Biochemist: A tyrosine on a target helix, near a proline and two isoleucines, stands out at this site. The target is a KaiC-like domain-containing protein from Thermococcus, possibly just one domain, and the binder is a 64-residue minibinder.

Target: MEMTKEMLFEIIDKTPFGDLVLIEDETSYGSAIATYVFVRYAREKGLKIMIDDNLDTLFLIKKQLEFLGVQEDFSDILVIKTGGKMDVGRVVGRIPLETEPVIYLSRYESMANEVFSKGKYMNIVLGLERLFAFLQEPIEFYTVISSIQGFLGNKSRKAFYIIDKNIVSNLKFNPIPELEEIATTVVHIKGKYGRGKIIFEKTPFIELLGKGFEVSLERVLQW

Starting binder: MWTEDDRQAYIFLQRQLIFYKFMLAVTPKGDGAKRAMLEKAIRQVREQLKALFRKYARWVERNG

Folding the sequences together gives this model.
Amino acid sequence: MEMTKEMLFEIIDKTPFGDLVLIEDETSYGSAIATYVFVRYAREKGLKIMIDDNLDTLFLIKKQLEFLGVQEDFSDILVIKTGGKMDVGRVVGRIPLETEPVIYLSRYESMANEVFSKGKYMNIVLGLERLFAFLQEPIEFYTVISSIQGFLGNKSRKAFYIIDKNIVSNLKFNPIPELEEIATTVVHIKGKYGRGKIIFEKTPFIELLGKGFEVSLERVLQW
Amino acid sequence: MWTEDDRQAYIFLQRQLIFYKFMLAVTPKGDGAKRAMLEKAIRQVREQLKALFRKYARWVERNG
């Protein structure tokens, strides 16, 4: 079965504010395409966007989109940055990579809540898995997981966590199992160059559960 | 019907689950009694979360 723009946008529409959607990307371009789709959706619906950019992942996404012929500079999108050096979008907050986890979470919550106080947002989280590479102890890992859980049910945002599964396999603390527990929707992106497959592994939409939908890169770029 | 009480219960159980998982992660493997108690608590919380998630899924289907 092929995924259409109308089908996917309806699924995003029906996903309630307060939900956390986990997207596990196993492909070369799936994260860039997913980001493109979410930005496109939010702009069509007049929904504000806030991106959490971890370790310059948004810069990498921007470069991948340019390679695919998409000129997106993200200039109208609010960004909270953790680590990295390459600014993309309207950076409204920054947290150094070496920040103690408790201090990091306090700073992030303050910045994010200031943004979310101004309305409802599509929140796209990029590169979170890269931050887990620096965690040394279980207390640090579960402190970060607990903070993410703390935003669950926050009706000021509809959150999409895009995780590069290719990085996760070598982490001392793998966040995927914990995020799958928290998420209300879990989606896998698989496939070969130019042709992808979206699988709903966890979803409140029973008709989608366990189903795979084929996605063409060429068609998605024309949405 | 999905209520504010249901939403608060779901959030509370998720927090409880994270706490038990953390406790299990820091409990020595030689403390089999404590580990077994924590594993049982995790299973019980997961069952409650499954029930609440099914209720949530029905509400989303009707009101999505």
């Amino acid at each position: 079965m092929e995924m259409t723009k109308e089908m996917l946008f309806e699924i995003i529409d029906k996903t309630p504010f307060g939900d956390l959607v986990l997207i596990e990307d196993e492909t070369s371009y799936g994260s860039a395409i997913a980001t493109y789709v979410f930005v496109r959706y939010a702009r069509e619906k007049g929904l504000k966007i806030m991106i959490d950019d971890n370790l310059d992942t948004l810069f990498l996404i921007k470069k991948q989109l340019e390679f695919l012929g998409v000129q997106e500079d993200f200039s109208d999108i609010l960004v909270i940055k953790t680590g990295g050096k390459m600014d993309v979008g309207r950076v409204v907050g920054r947290i150094p990579l070496e920040t103690e986890p408790v201090i990091y979470l306090s700073r992030y919550e303050s910045m994010a809540n200031e943004v979310f106080s101004k309305g409802k947002y599509m929140n796209i989280v990029l590169g979170l898995e890269r931050l887990f590479a620096f965690l040394q102890e279980p207390i640090e890992f579960y402190t970060v997981i607990s903070s993410i859980q703390g935003f669950l049910g926050n009706k000021s945002r509809k959150a999409f966590y895009i995780i590069d599964k290719n990085i996760v396999s070598n982490l001392k603390f793998n966040p995927i199992p914990e995020l799958e527990e928290i998420a209300t929707t879990v989606v896998h992106i698989k496939g070969k160059y130019g042709r992808g497959k979206i699988i709903f592994e966890k979803t409140p939409f029973i008709e989608l559960l366990g189903k795979g939908f084929e996605v063409s890169l060429e068609r998605v770029l024309q949405w | 019907m999905w209520t504010e009480d249901d939403r608060q219960a779901y959030i509370f159980l998720q927090r409880q689950l994270i706490f038990y998982k953390f406790m299990l992660a820091v409990t020595p493997k030689g403390d089999g009694a404590k580990r077994a108690m924590l594993e049982k608590a995790i299973r019980q919380v997961r069952e409650q979360l499954k029930a609440l998630f099914r209720k949530y899924a029905r509400w989303v289907e009707r009101n999505g």

Structural biologist: That is the target's Y142, which meets the first of the binder's two helices. Plausible as they may seem, all these structures and binding effects are computed, not measured.

Biochemist: What does E61Q do in the binder's second helix?

Structural biologist: It is predicted to bind better. E61 has no lasting contact, whereas Q61 hydrogen-bonds to the target's E207, although binder Y56 stops packing against target D19. An amide can donate a hydrogen bond to a carboxylate that glutamate would probably repel. This mutant becomes the parent sequence.

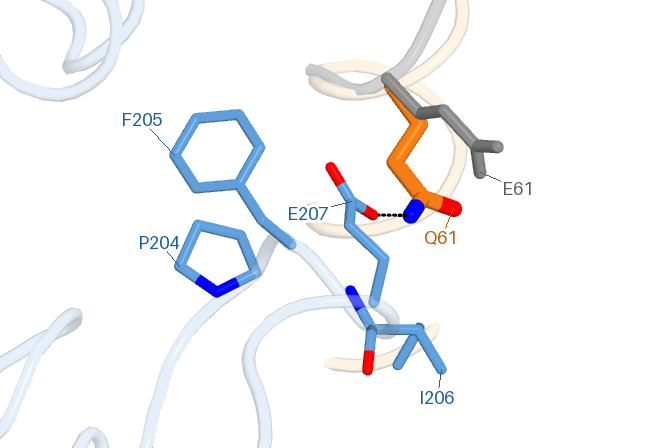
E61Q near target F205 and E207, with the old side chain gray, the new one orange and target residues blue. Throughout, dashed lines are the polar contacts of just the one model drawn; the discussion ignores those that don't recur across predictions.

Biochemist: And I11L/A33R/E39R?

Structural biologist: Computed binding goes up, so all three changes carry forward. In the first helix, L11 keeps the backbone hydrogen bond to target Q149 and adds packing against L152. Binder Y56 returns to packing on D19 and leaves P204. Positions 33 and 39 make no steady target contact before or after, but the leucine cannot be credited alone.

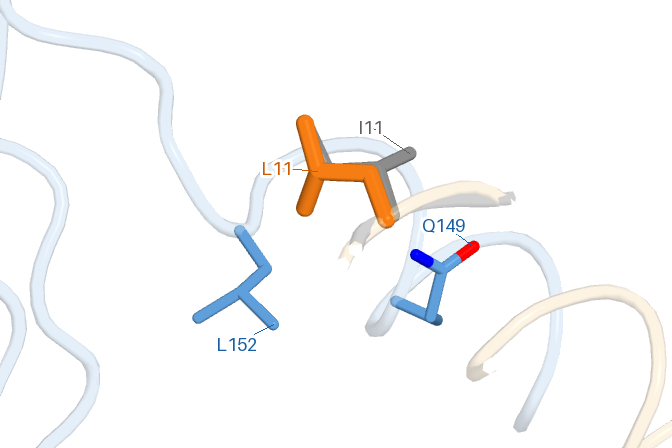
I11L beside target Q149 and L152.

Biochemist: How does I18L/K21S/Y56I fare?

Structural biologist: It is predicted to bind far worse, with no reliable placement on the target. In the parent sequence, I18 rests against the target's I145, S146 and Q149, K21 forms salt bridges with E178 and E181, and Y56 hydrogen-bonds to D19. Serine lacks the charge and isoleucine the hydroxyl, though the effects cannot be separated.

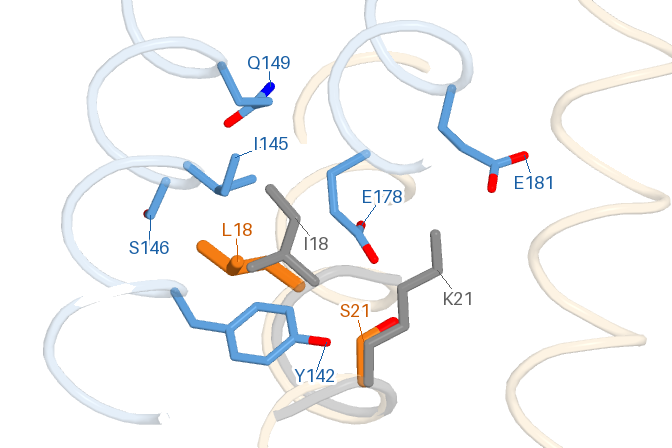
I18L/K21S overlaid on the parent's pose, near target Y142, I145, E178 and E181.

Biochemist: What about Y56K alone?

Structural biologist: The calculation strongly disfavors it and settles on no convincing pose. Lysine might seem a natural partner for the target's D19, but tyrosine both packs against that residue and hydrogen-bonds to it. A flexible charged chain apparently cannot replace that ring and hydroxyl.

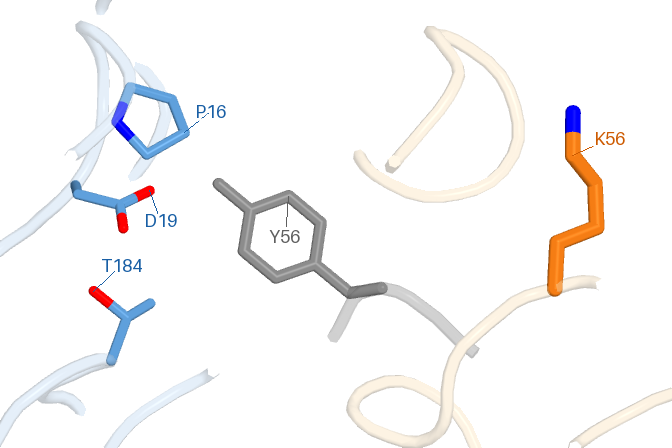
Y56K overlaid on the parent's pose, near target P16, D19 and T184.

Biochemist: And K21P, in the first helix?

Structural biologist: Computed binding drops sharply. P21 still touches the target's Y142, but the salt bridges to E178 and E181 disappear. Binder I18 and A25 gain some packing, yet proline removes the charge and probably strains the helix too.

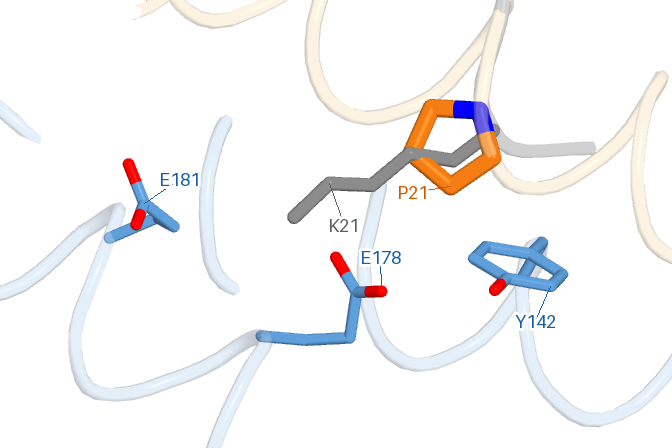
K21P beside target Y142, E178 and E181.

Biochemist: What happens with F22K/V26R?

Structural biologist: The pair is expected to hurt badly, and the binder's position becomes uncertain. F22 normally lies against the target's P138, I139 and Y142, with V26 also on P138. Putting charges on this nonpolar patch is a likely cause.

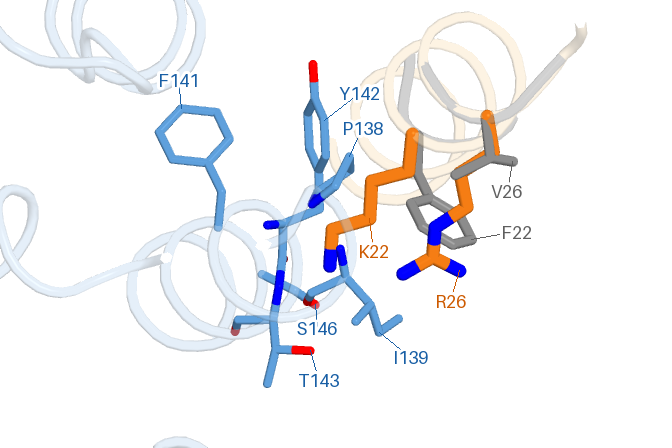
F22K/V26R overlaid on the parent's pose, near target P138, I139 and Y142.

Biochemist: How about A25W/Q61H?

Structural biologist: That mutant is predicted to bind worse. Where A25 only grazes the target, W25 packs against P138, F141, Y142 and F173. However, binder V26 loses P138, and H61 merely brushes E207, giving up glutamine's hydrogen bond and its packing on F205. Those losses may outweigh the added surface.

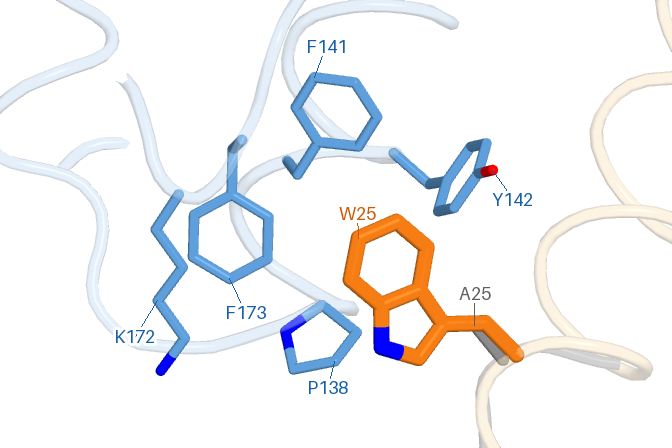
A25W among target P138, F141, Y142 and F173.

Biochemist: And F22M/F53V?

Structural biologist: It is predicted to diminish binding greatly, leaving no trustworthy pose. Each helix loses an aromatic ring: F22 from the patch around target Y142, and F53 from T184, K202, T203 and P204. Both replacements are hydrophobic, so size and shape presumably matter at one or both positions.

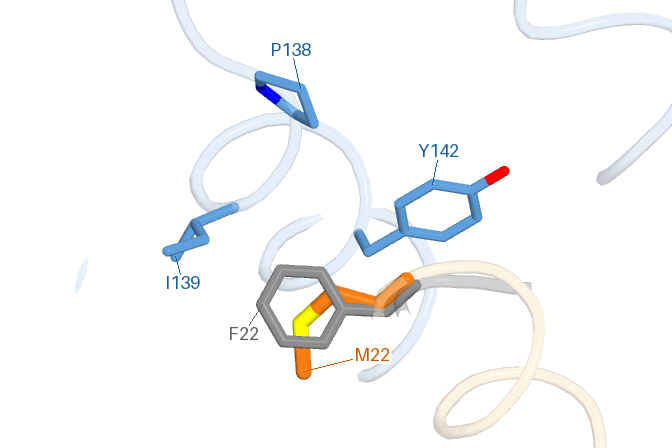
F22M near target P138, I139 and Y142.

Biochemist: What comes of L11E/G64N?

Structural biologist: Computed binding goes down. At the binder's tip, N64 packs on target K14 and hydrogen-bonds to its backbone, where glycine hardly makes contact. But E11 only skims Q149 and L152, and binder R7 loses its hydrogen bond to the backbone of G153. A carboxylate is probably a poor neighbor for L152.

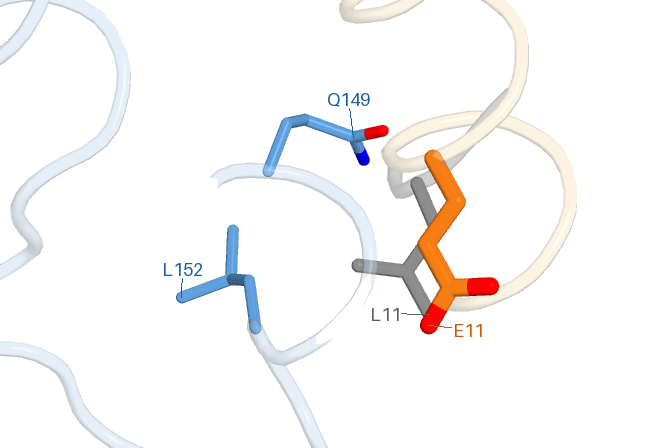
L11E beside target Q149 and L152.

Biochemist: And Y10V/R46H/V60W?

Structural biologist: This mutant is strongly disfavored by the calculation. V10 loses tyrosine's faint touch on target L152, and H46 swaps the salt bridge with E181 for a hydrogen bond and packing. W60 keeps valine's contacts with P16, P204 and F205 and also reaches K14, while binder Y56 shifts its packing from D19 to P204. The lost charge may matter, but the contacts don't readily explain so large a drop.

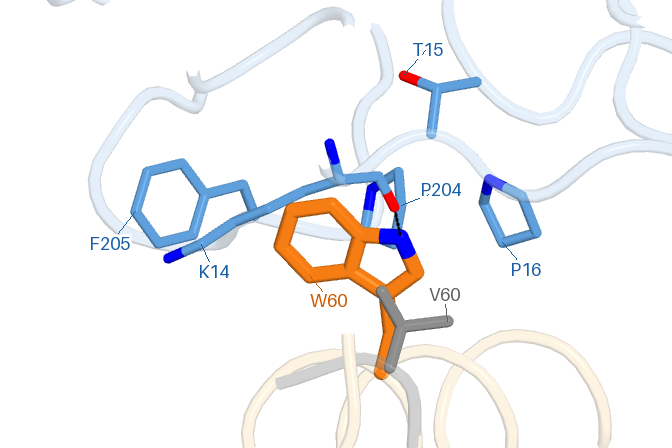
V60W among target K14, P16, P204 and F205.

Biochemist: What does F22P do?

Structural biologist: It is expected to hurt. P22 retains the target's Y142 but not P138 or I139. Binder I18 also loses I145, and V26 loses P138, suggesting that proline unsettles the neighboring turns of the helix.

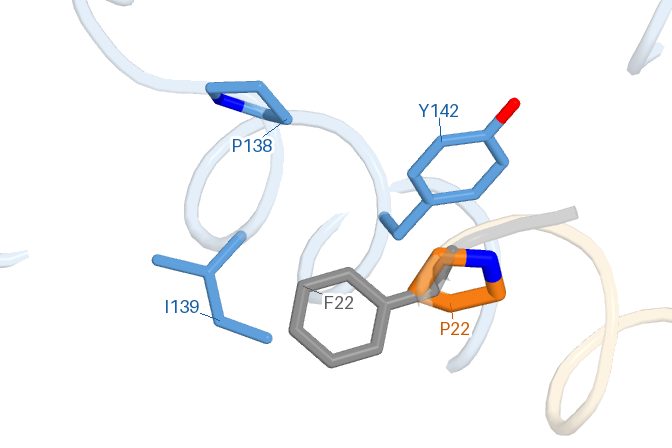
F22P beside target P138, I139 and Y142.

Biochemist: How does A36R/A57I/Q61R turn out?

Structural biologist: Predicted binding is far worse, and no dependable pose emerges. A36 has no steady target contact to lose. A57 sits against the target's P204, where isoleucine may be too bulky, and arginine replaces the glutamine bonded to E207. Opposite charge there evidently doesn't rescue the combination.

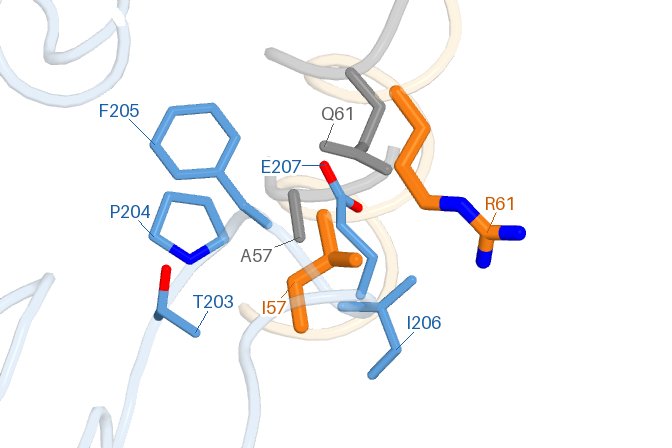
Q61R/A57I near target P204, F205 and E207.

Biochemist: And V26R/A57L/Q61A?

Structural biologist: Computed binding falls steeply, with the docking left in doubt. Arginine replaces the valine on target P138, leucine may crowd P204, and alanine cannot make glutamine's hydrogen bond to E207. Any of these could be responsible.

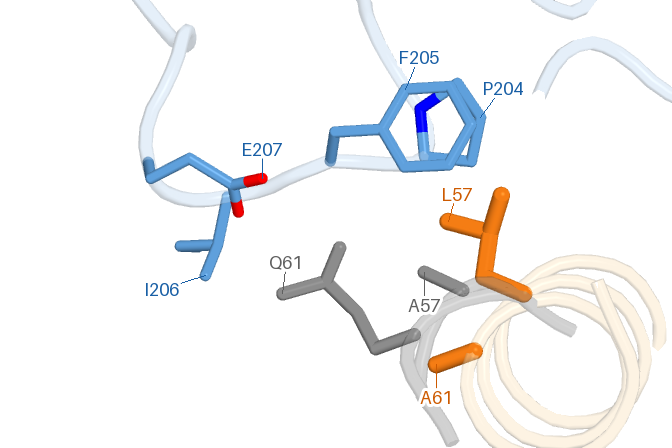
Q61A/A57L near target P204, F205 and E207.

Biochemist: What about F22R by itself?

Structural biologist: It is predicted to diminish binding. R22 still packs against the target's I139 and Y142, probably through its hydrocarbon stem, but both it and binder V26 miss P138. Binder L11 loses its hydrogen bond to Q149, while R7, L11 and A25 gain packing. The ring seems to cover this patch better.

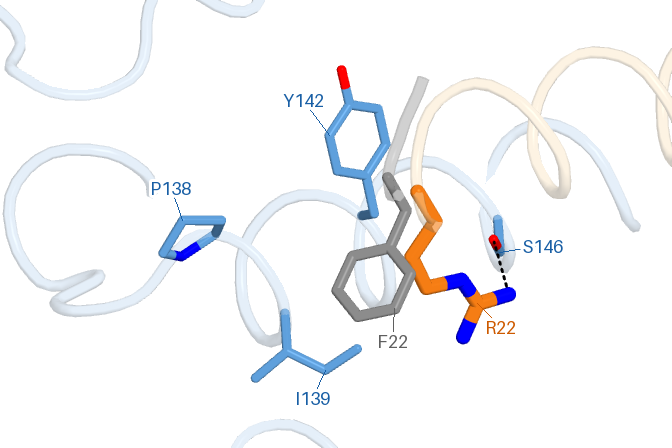
F22R beside target P138, I139 and Y142.

Biochemist: And R7M/F53Y?

Structural biologist: The calculation favors it, and it becomes the parent sequence. Y53 still packs on target T184 and K202, and trades packing on T203 and P204 for hydrogen bonds to the backbones of T184 and T203. M7 makes no steady contact, giving up arginine's bond to G153 but also removing a positive charge near K155. Binder Q14 gains hydrogen bonds to Q149 and the I182 backbone, while I18 leaves S146. Either change could supply the benefit.

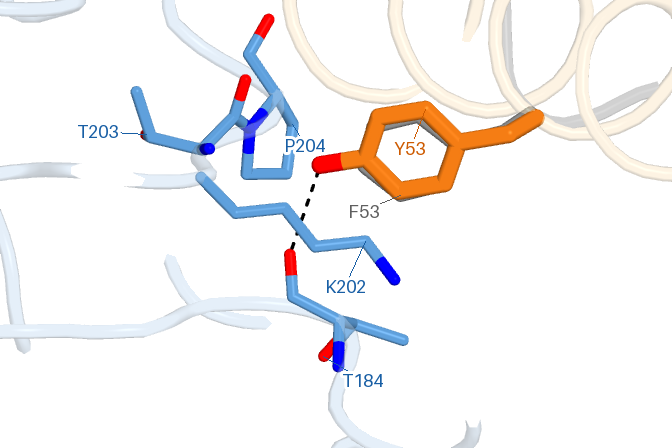
F53Y beside target T184, K202, T203 and P204.

Biochemist: Which design comes out best overall?

Structural biologist: That one, carrying R7M/I11L/A33R/E39R/F53Y/E61Q. It is predicted to bind far better than the start, with a confidently modelled interface.

Final binder: MWTEDDMQAYLFLQRQLIFYKFMLAVTPKGDGRKRAMLRKAIRQVREQLKALYRKYARWVQRNG

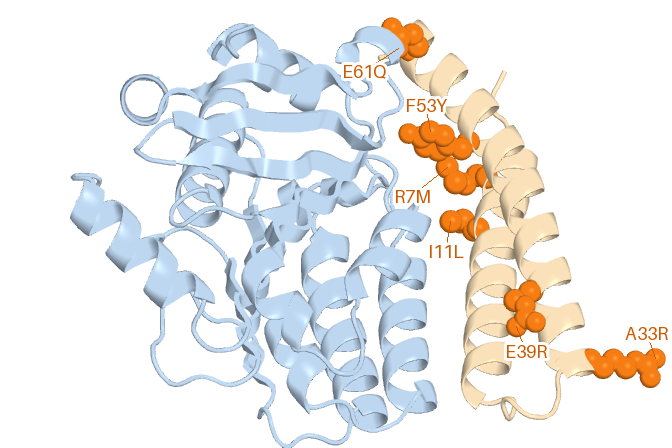
The final complex, with the target pale blue, the binder pale orange and side chains that differ from the start as orange spheres.

Biochemist: So what does this target want from a binder?

Structural biologist: On the first helix, the predictions favor nonpolar side chains: L11 against target L152, I18 against I145, and F22 and V26 on the patch around P138 and Y142. Polar Q14 bonds to Q149 and nearby backbone, while positive K21 and, from the second helix, R46 pair with E178 and E181.

Along that second helix, they favor tyrosines at 53 and 56, whose hydroxyls can reach the target's backbone and D19, compact A57 and V60 against P204, and glutamine at 61 facing E207.

They disfavor proline at 21 or 22, arginine at 22, lysine at 56 and glutamate at 61. Charge at 11 or 26, bulk at 57 and loss of the ring at 53 also look unfavorable, though that evidence comes only from combined changes.